User: An exposed phenylalanine sits among charged side chains on the strands of my target, a bacterial PaaI family thioesterase. What does a nanobody need to bind there?

Target: MTVQGGDVQKTHLCVSAEFVGQVERIESGKSSRVSLTVNSKMRVDEKGLAHGGFAFGLADYAAMVAVNDPYVVLLSSQARFLKPVIVGDRLEAQAEVTDEEGKKRKVHCEVFNQDRQKVFEGEFLCLVLTQHLLDKRID

Starting nanobody: EVQLVESGGGLVQPGGSLTLSCAASGFTFSIASMAWYRQAPGKKRELVAFIRPRGDAYYMDSVKGRFTISRDNAKNSVYLQMNSLRAEDTAVYYCAANKRGEAGPSWGQGTLVTVSS

Predicted complex (target, then binder):
């Protein structure tokens, strides 16, 4: 049973929320919302510009939890970095599952800062396996 | 071909109500986050309300509890119900769309709301 604004999270349970974000809402197989406050460990320079990988990591995490299957894996993605992200920014990722075909899921994710400006946009192609990736032969 | 057409602005007395509408076309509305902004004379344009594709909403503090943003994905429309209007709500109100593939929002032409005795 869900008590925190949606379904219970079933995937990516061990990843550090400090670096990929805090899950705010899940509708399994449909959507998610994840928030991340950009901290100083993410900066690339003295001016506090954040490494683009953290916006990507937040978005990927949101996409995985939108699918919310214990055996979801990422196959590929396309990413656009739209605005700079700096230390102190509060980011929110919103992910929507836009297509489902067999074991494949397409997820569209957008990341907004505290001023509701879009800083990142990505497409994530996911595969739902029947068992843990490390327990099967991968061809 | 992107179009955002606001309507519903006008003159209203303090304490009154007004509903703004925005009809959208030319993009995939159902996955776009939509917003209302406003700009009073001599002021910066400011976010009033923001609504995600699934209906989750965010409001600036000064309008929380008085304004409600909503959307109808079947009609490609977003609405702003404004209650308990105050003189400081006087502004041009703009519909904004956060479309796939675009860094900044697309803007409507604006609709004037005047709150005055």
């Amino acid at each position: 049973m869900t008590v925190q604004g949606g379904d219970v999270q079933k995937t990516h349970l061990c990843v550090s929320a400090e670096f990929v974000g805090q899950v705010e809402r899940i509708e399994s197989g449909k959507s998610s919302r994840v928030s991340l406050t950009v901290n100083s460990k993410m900066r690339v320079d003295e001016k506090g510009l954040a490494h683009g990988g953290f916006a990507f990591g937040l978005a990927d995490y949101a996409a995985m939890v939108a699918v919310n299957d214990p055996y979801v894996v990422l196959l590929s993605s396309q990413a656009r970095f739209l605005k700079p992200v700096i230390v102190g920014d509060r980011l929110e990722a919103q992910a929507e599952v836009t297509d489902e075909e067999g074991k494949k899921r397409k997820v569209h994710c957008e990341v907004f800062n505290q001023d509701r400006q879009k800083v990142f946009e990505g497409e994530f192609l996911c595969l739902v396996l029947t068992q843990h990736l490390l327990d099967k032969r991968i061809d | 071909e992107v179009q955002l057409v606001e309507s519903g602005g006008g003159l209203v007395q303090p304490g009154g109500s007004l509903t703004l509408s925005c009809a959208a076309s030319g993009f995939t509305f159902s996955i776009a986050s939509m917003a209302w902004y406003r700009q009073a004379p001599g002021k910066k344009r400011e976010l009033v309300a923001f609504i995600r594709p699934r209906g989750d909403a965010y409001y600036m503090d000064s309008v929380k509890g008085r304004f409600t943003i909503s959307r109808d994905n079947a009609k490609n429309s977003v609405y702003l119900q404004m209650n308990s209007l105050r003189a400081e709500d006087t502004a041009v109100y703009y519909c904004a769309a956060n479309k796939r593939g675009e860094a900044g929002p697309s803007w409507g032409q604006g609709t004037l709301v005047t709150v005055s005795s």

Reply: Every structure and binding effect here is a model prediction, not an experimental finding. Target Phe112 meets binder Ser33, Phe50 and Asn98, one from each CDR loop. Numbering runs sequentially along each chain, without an antibody scheme. All edits are in the binder, and each variant is compared with the reference, the best design so far.

User: Is the Lys99His variant a stronger binder than the starting design?

Reply: No, it is predicted to be far weaker. Lys99 in CDR3 has a backbone hydrogen bond to target Lys118, and the variant has no reliable pose. That bond alone doesn't explain the loss.

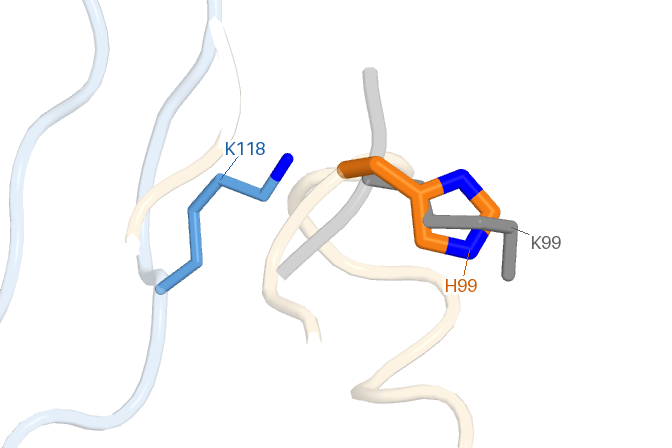
Lys99His on the reference pose near target Lys118, with the old side chain gray, the new orange and target residues blue. Throughout, dashed lines are the polar contacts of just the one model drawn; the description keeps to bonds found in a majority of the models.

User: Is Arg100Leu better, worse or a tie?

Reply: Far worse, as modelled, with no settled placement. Arg100 lies against target His108 and pairs with Glu123, a salt bridge that is probably missed with uncharged leucine.

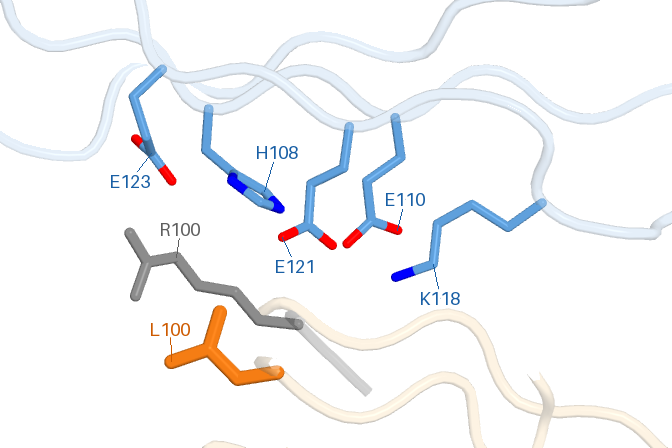
Arg100Leu overlaid near target His108 and Glu123.

User: Do Arg52Ile, Tyr58Arg and Gly101Ala together damage the interface?

Reply: Yes, predicted binding suffers badly. In the reference, Arg52 bonds to target Glu92 and Gln94, Tyr58 touches target Arg116, and Gly101 makes backbone bonds to target Arg80 and Glu121. The variant's pose is uncertain, and no single edit can be blamed.

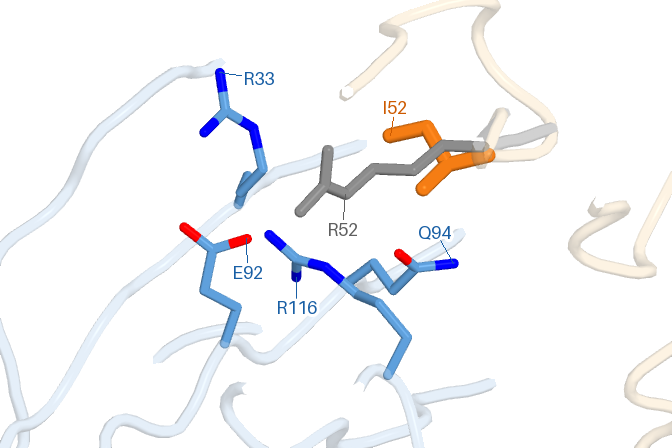
Arg52Ile overlaid near target Arg33, Glu92, Gln94 and Arg116.

User: What would you anticipate from Ser33Val, Phe50Ser and Gly101Tyr?

Reply: A steep predicted decline, with no clear docking. The edits remove Ser33's hydrogen bond to target Gln94 and the ring against target Phe112 and Arg116, while adding bulk to CDR3. Any of these could contribute.

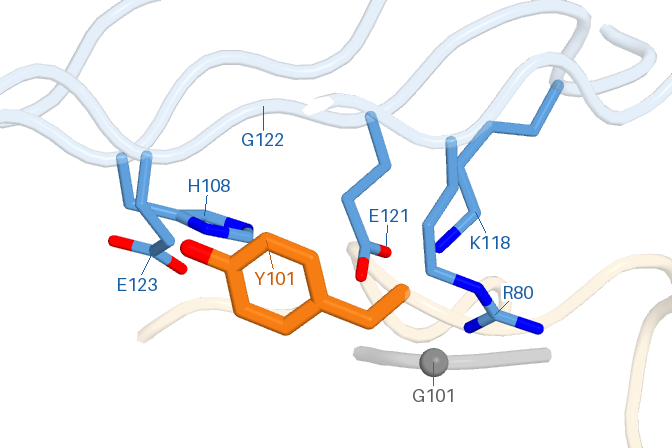
Gly101Tyr overlaid near target Arg80 and Glu121.

User: Characterise the outcome of Asp56Asn.

Reply: Severely impaired binding is predicted, without a dependable pose. Asp56 in CDR2 forms salt bridges with target Arg25 and Arg33. Asparagine is similar in shape but neutral, so this reference seems to need the charge.

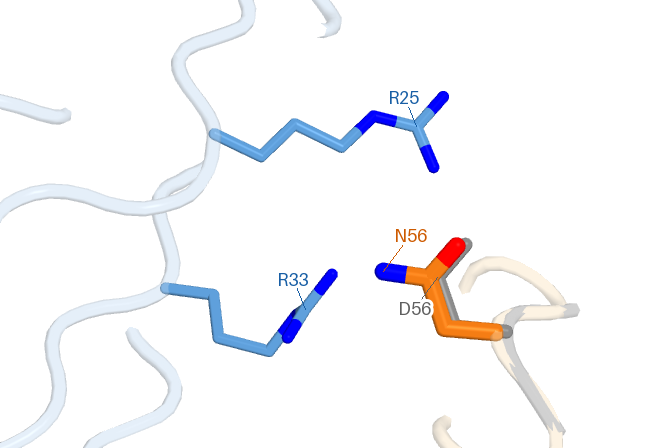
Asp56Asn overlaid near target Arg25 and Arg33.

User: Does combining Ile31Thr, Phe50Met and Asp56Asn give a stronger binder?

Reply: No, a far weaker one in the model, which cannot place it firmly. Besides removing that charge, it alters Ile31, against target His108, and Phe50, against target Phe112 and Arg116. Their own effects are unresolved.

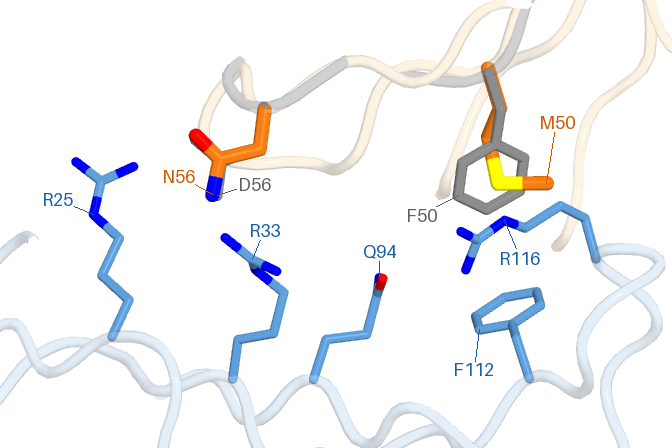
Phe50Met and Asp56Asn overlaid near target Arg25, Arg33, Phe112 and Arg116.

User: How would you tag Pro53Phe with Asn98Gln and Ala103Tyr?

Reply: Much worse, by prediction. Pro53 only grazes target Gln94 and Glu96, while Asn98 meets target Phe112 and Ala103 target Leu82. All three replacements are larger, so crowding is plausible, but no trustworthy structure shows it.

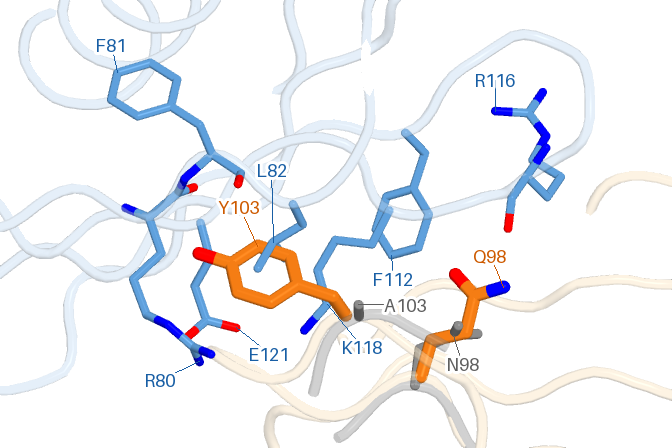
Ala103Tyr and Asn98Gln overlaid near target Leu82 and Phe112.

User: Does Asn98Tyr harm the interface?

Reply: Yes, binding is expected to suffer greatly, and the pose is unresolved. Tyrosine could in principle stack on target Phe112, but the space that asparagine fills may be too small for a ring.

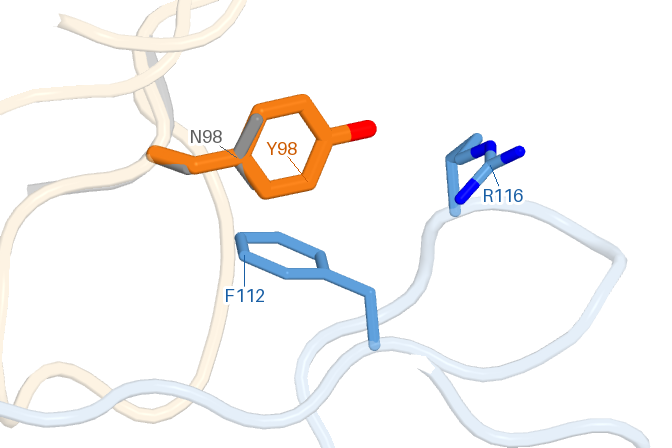
Asn98Tyr overlaid near target Phe112 and Arg116.

User: What should I expect from Asn98Met, Lys99Glu and Gly101Asn?

Reply: A large computed decline, with no convincing fit. These CDR3 positions contact target Phe112, Lys118, Arg80 and Glu121 in the reference. The charge reversal cannot be separated from the added bulk.

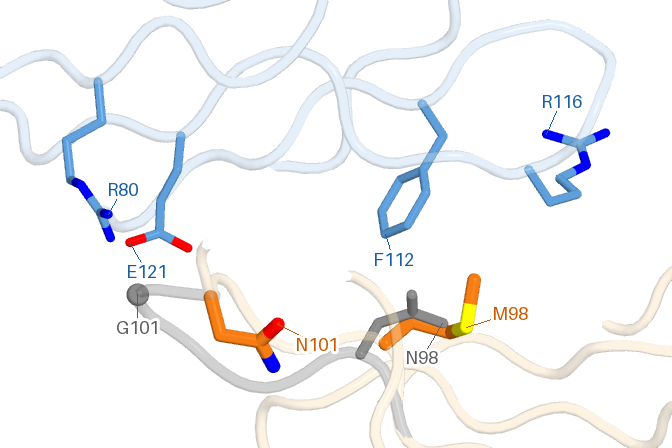
Asn98Met and Gly101Asn overlaid near target Arg80, Phe112 and Glu121.

User: Describe binding with Arg54Ser, Ala57Thr and Lys99Pro.

Reply: Heavily impaired in the prediction, with the placement in doubt. Serine cannot keep Arg54's salt bridge to target Glu96, and proline may distort the backbone beside target Lys118. Ala57 has no consistent contact to lose.

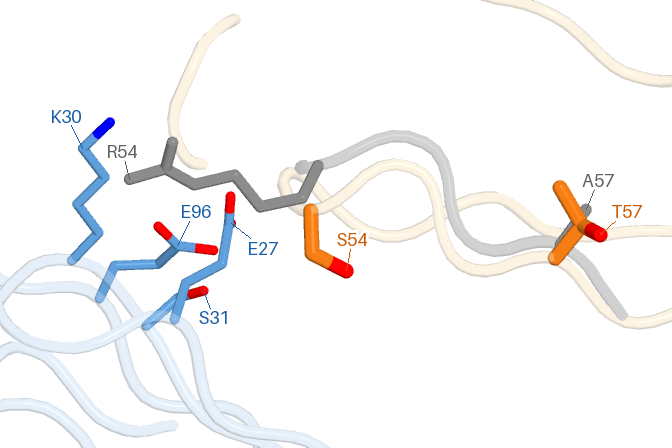
Arg54Ser and Ala57Thr overlaid near target Glu27, Ser31 and Glu96.

User: Is the variant with Arg52Gln and Lys99Arg stronger than the reference?

Reply: Yes, it is predicted to be stronger and becomes the reference. Arg52 pairs with target Glu92 but lies near the positive Arg33 and Arg116. Gln52 hydrogen-bonds to that glutamate and still touches target Gln94, plausibly relieving repulsion. Arg99 keeps the backbone bond to target Lys118. Either edit could supply the gain.

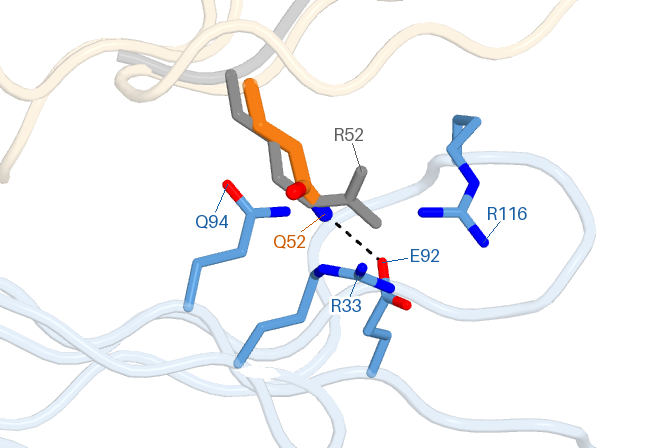
Arg52Gln with target Arg33, Glu92, Gln94 and Arg116.

User: Better, worse or tie for Gly104Asp?

Reply: Better, as modelled, and it is carried forward. Gly104 has no steady contact, whereas aspartate forms a salt bridge with target Lys83. Binder Ala103 gains a backbone bond to the same lysine, suggesting a more firmly anchored CDR3.

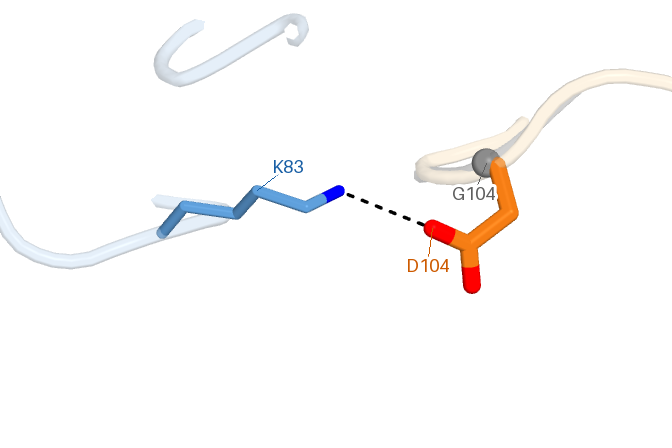
Gly104Asp with target Lys83.

User: Do Gln52Tyr, Asp56Asn and Gly101Ala damage the interface?

Reply: No, predicted binding benefits, and all three join the reference. Tyr52 lies against target Arg33, Glu92, Gln94 and Phe112, hydrogen-bonding to Glu92 and Arg116. Asn56 gives up its salt bridges but touches target Arg33, Ala101 keeps glycine's backbone bonds, and Ser33 loses its bond to target Gln94. The ring's broad contact may outweigh the losses, though it is not tested alone.

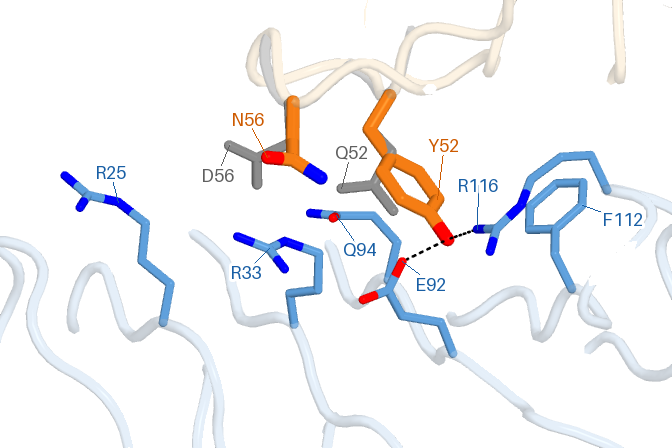
Gln52Tyr and Asp56Asn with target Arg33, Glu92, Phe112 and Arg116.

User: What would you anticipate from the reversal, Asn56Asp?

Reply: Essentially no predicted change, so the reference keeps Asn56. Salt bridges to target Arg25 and Arg33 return, Ile31 gains contact with target Thr98, and Arg54 loses its packing against target Glu96. The charge's value apparently depends on context, perhaps mattering more with arginine at binder position 52.

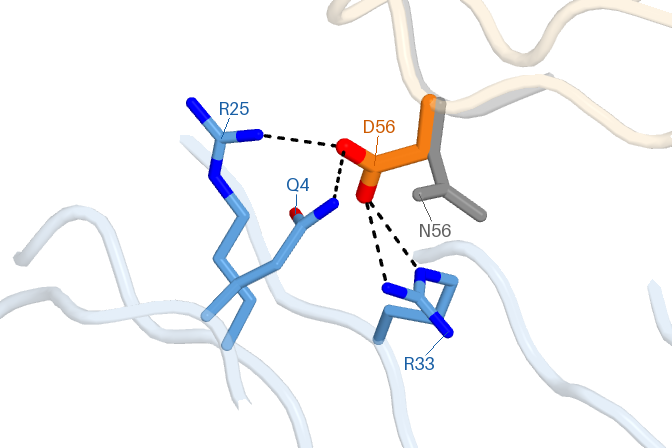
Asn56Asp with target Arg25 and Arg33.

User: Characterise the outcome of Tyr58Asp.

Reply: Strongly impaired binding is predicted. Tyr58 now hydrogen-bonds to target Glu92 and rests against Arg116. Aspartate pairs with that arginine but brings like charge near the glutamate. Ile31 also loses contact with target Glu96 and His108, and Tyr52 with target Arg33. Repulsion and lost packing probably outweigh the new salt bridge.

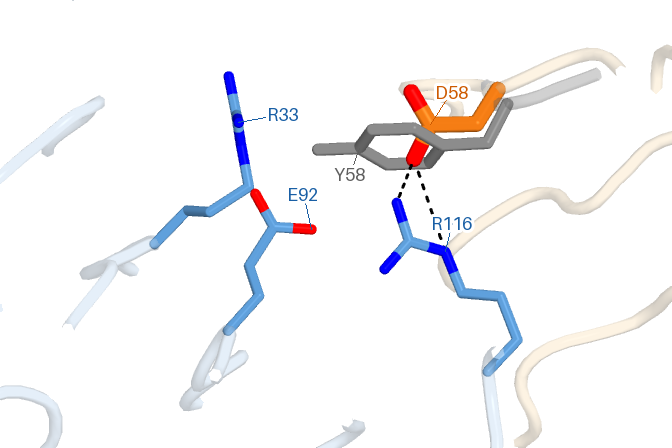
Tyr58Asp with target Arg33, Glu92 and Arg116.

User: Do Ser33Asp, Arg54Ser and Asn56Asp make a stronger binder?

Reply: No, a far weaker one by prediction, lacking a credible pose. Arg54 now bridges target Glu27 and Glu96, which serine cannot do, and Asp33 would put charge against target Phe112. Since Asn56Asp alone ties, suspicion falls on the other two.

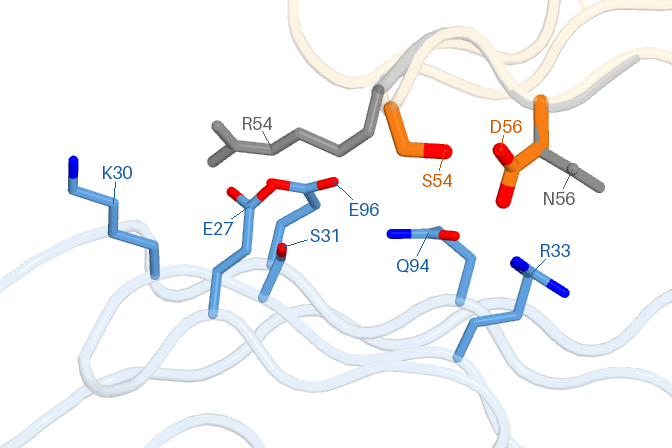
Arg54Ser and Asn56Asp overlaid near target Glu27, Arg33 and Glu96.

User: Which tag fits Phe50Gln with Glu102His?

Reply: Far worse, as computed, with no definite binding mode. Glutamine removes the ring against target Phe112 and Arg116, while histidine replaces an acid that has a backbone bond to target Lys118. Either could be responsible.

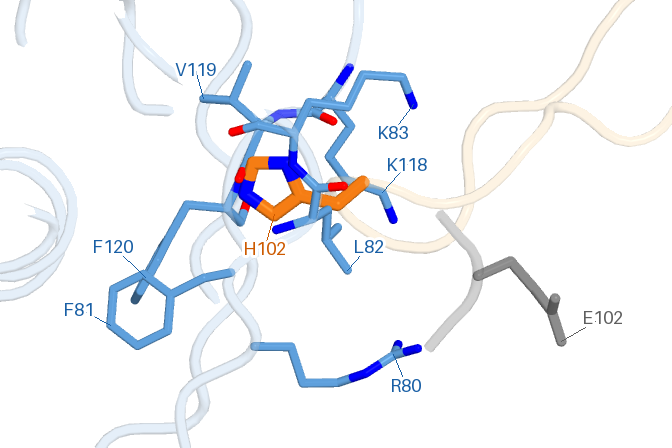
Glu102His overlaid near target Arg80, Lys83 and Lys118.

User: Would Ser33Glu, Arg54Gln and Asn98Ile hurt the interface?

Reply: Yes, modelled binding suffers severely, and no firm pose emerges. Two small neighbours of target Phe112 grow, and the charge facing target Glu27 and Glu96 disappears. Their separate costs are unknown.

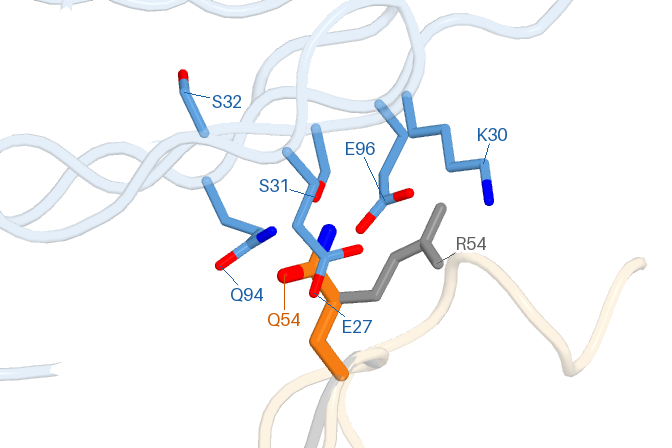
Arg54Gln overlaid near target Glu27 and Glu96.

User: Which design ranks highest overall?

Reply: The one carrying Arg52Tyr, Asp56Asn, Lys99Arg, Gly101Ala and Gly104Asp. It is predicted to bind far better than the start, with a confidently modelled interface.

Its sequence: EVQLVESGGGLVQPGGSLTLSCAASGFTFSIASMAWYRQAPGKKRELVAFIYPRGNAYYMDSVKGRFTISRDNAKNSVYLQMNSLRAEDTAVYYCAANRRAEADPSWGQGTLVTVSS

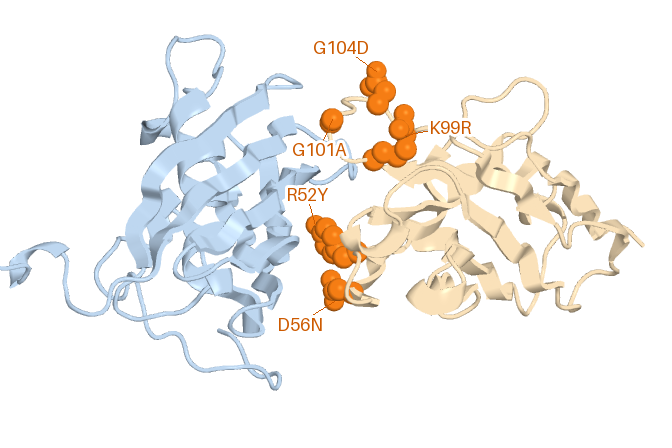
The whole final complex, target pale blue and binder pale orange, with side chains that differ from the start as orange spheres.

User: What does this target want from a binder?

Reply: The predictions favor aromatic residues at binder positions 50, 52 and 58 around target Phe112 and Arg116, with both tyrosines hydrogen-bonding to Glu92. They favor compact Ser33 and Asn98 beside that phenylalanine, and matched charges around it: Arg54 for target Glu27 and Glu96, Arg100 for target Glu123, and Asp104 for target Lys83. CDR3 adds backbone bonds, with arginine or lysine at 99 and alanine or glycine at 101. In the final setting, position 56 accepts asparagine or aspartate.

Single edits argue against aspartate at 58, tyrosine at 98, histidine at 99 and leucine at 100. Acids at 33, losing the ring at 50 and neutralising 54 also look unfavorable, though that evidence comes only from combined edits.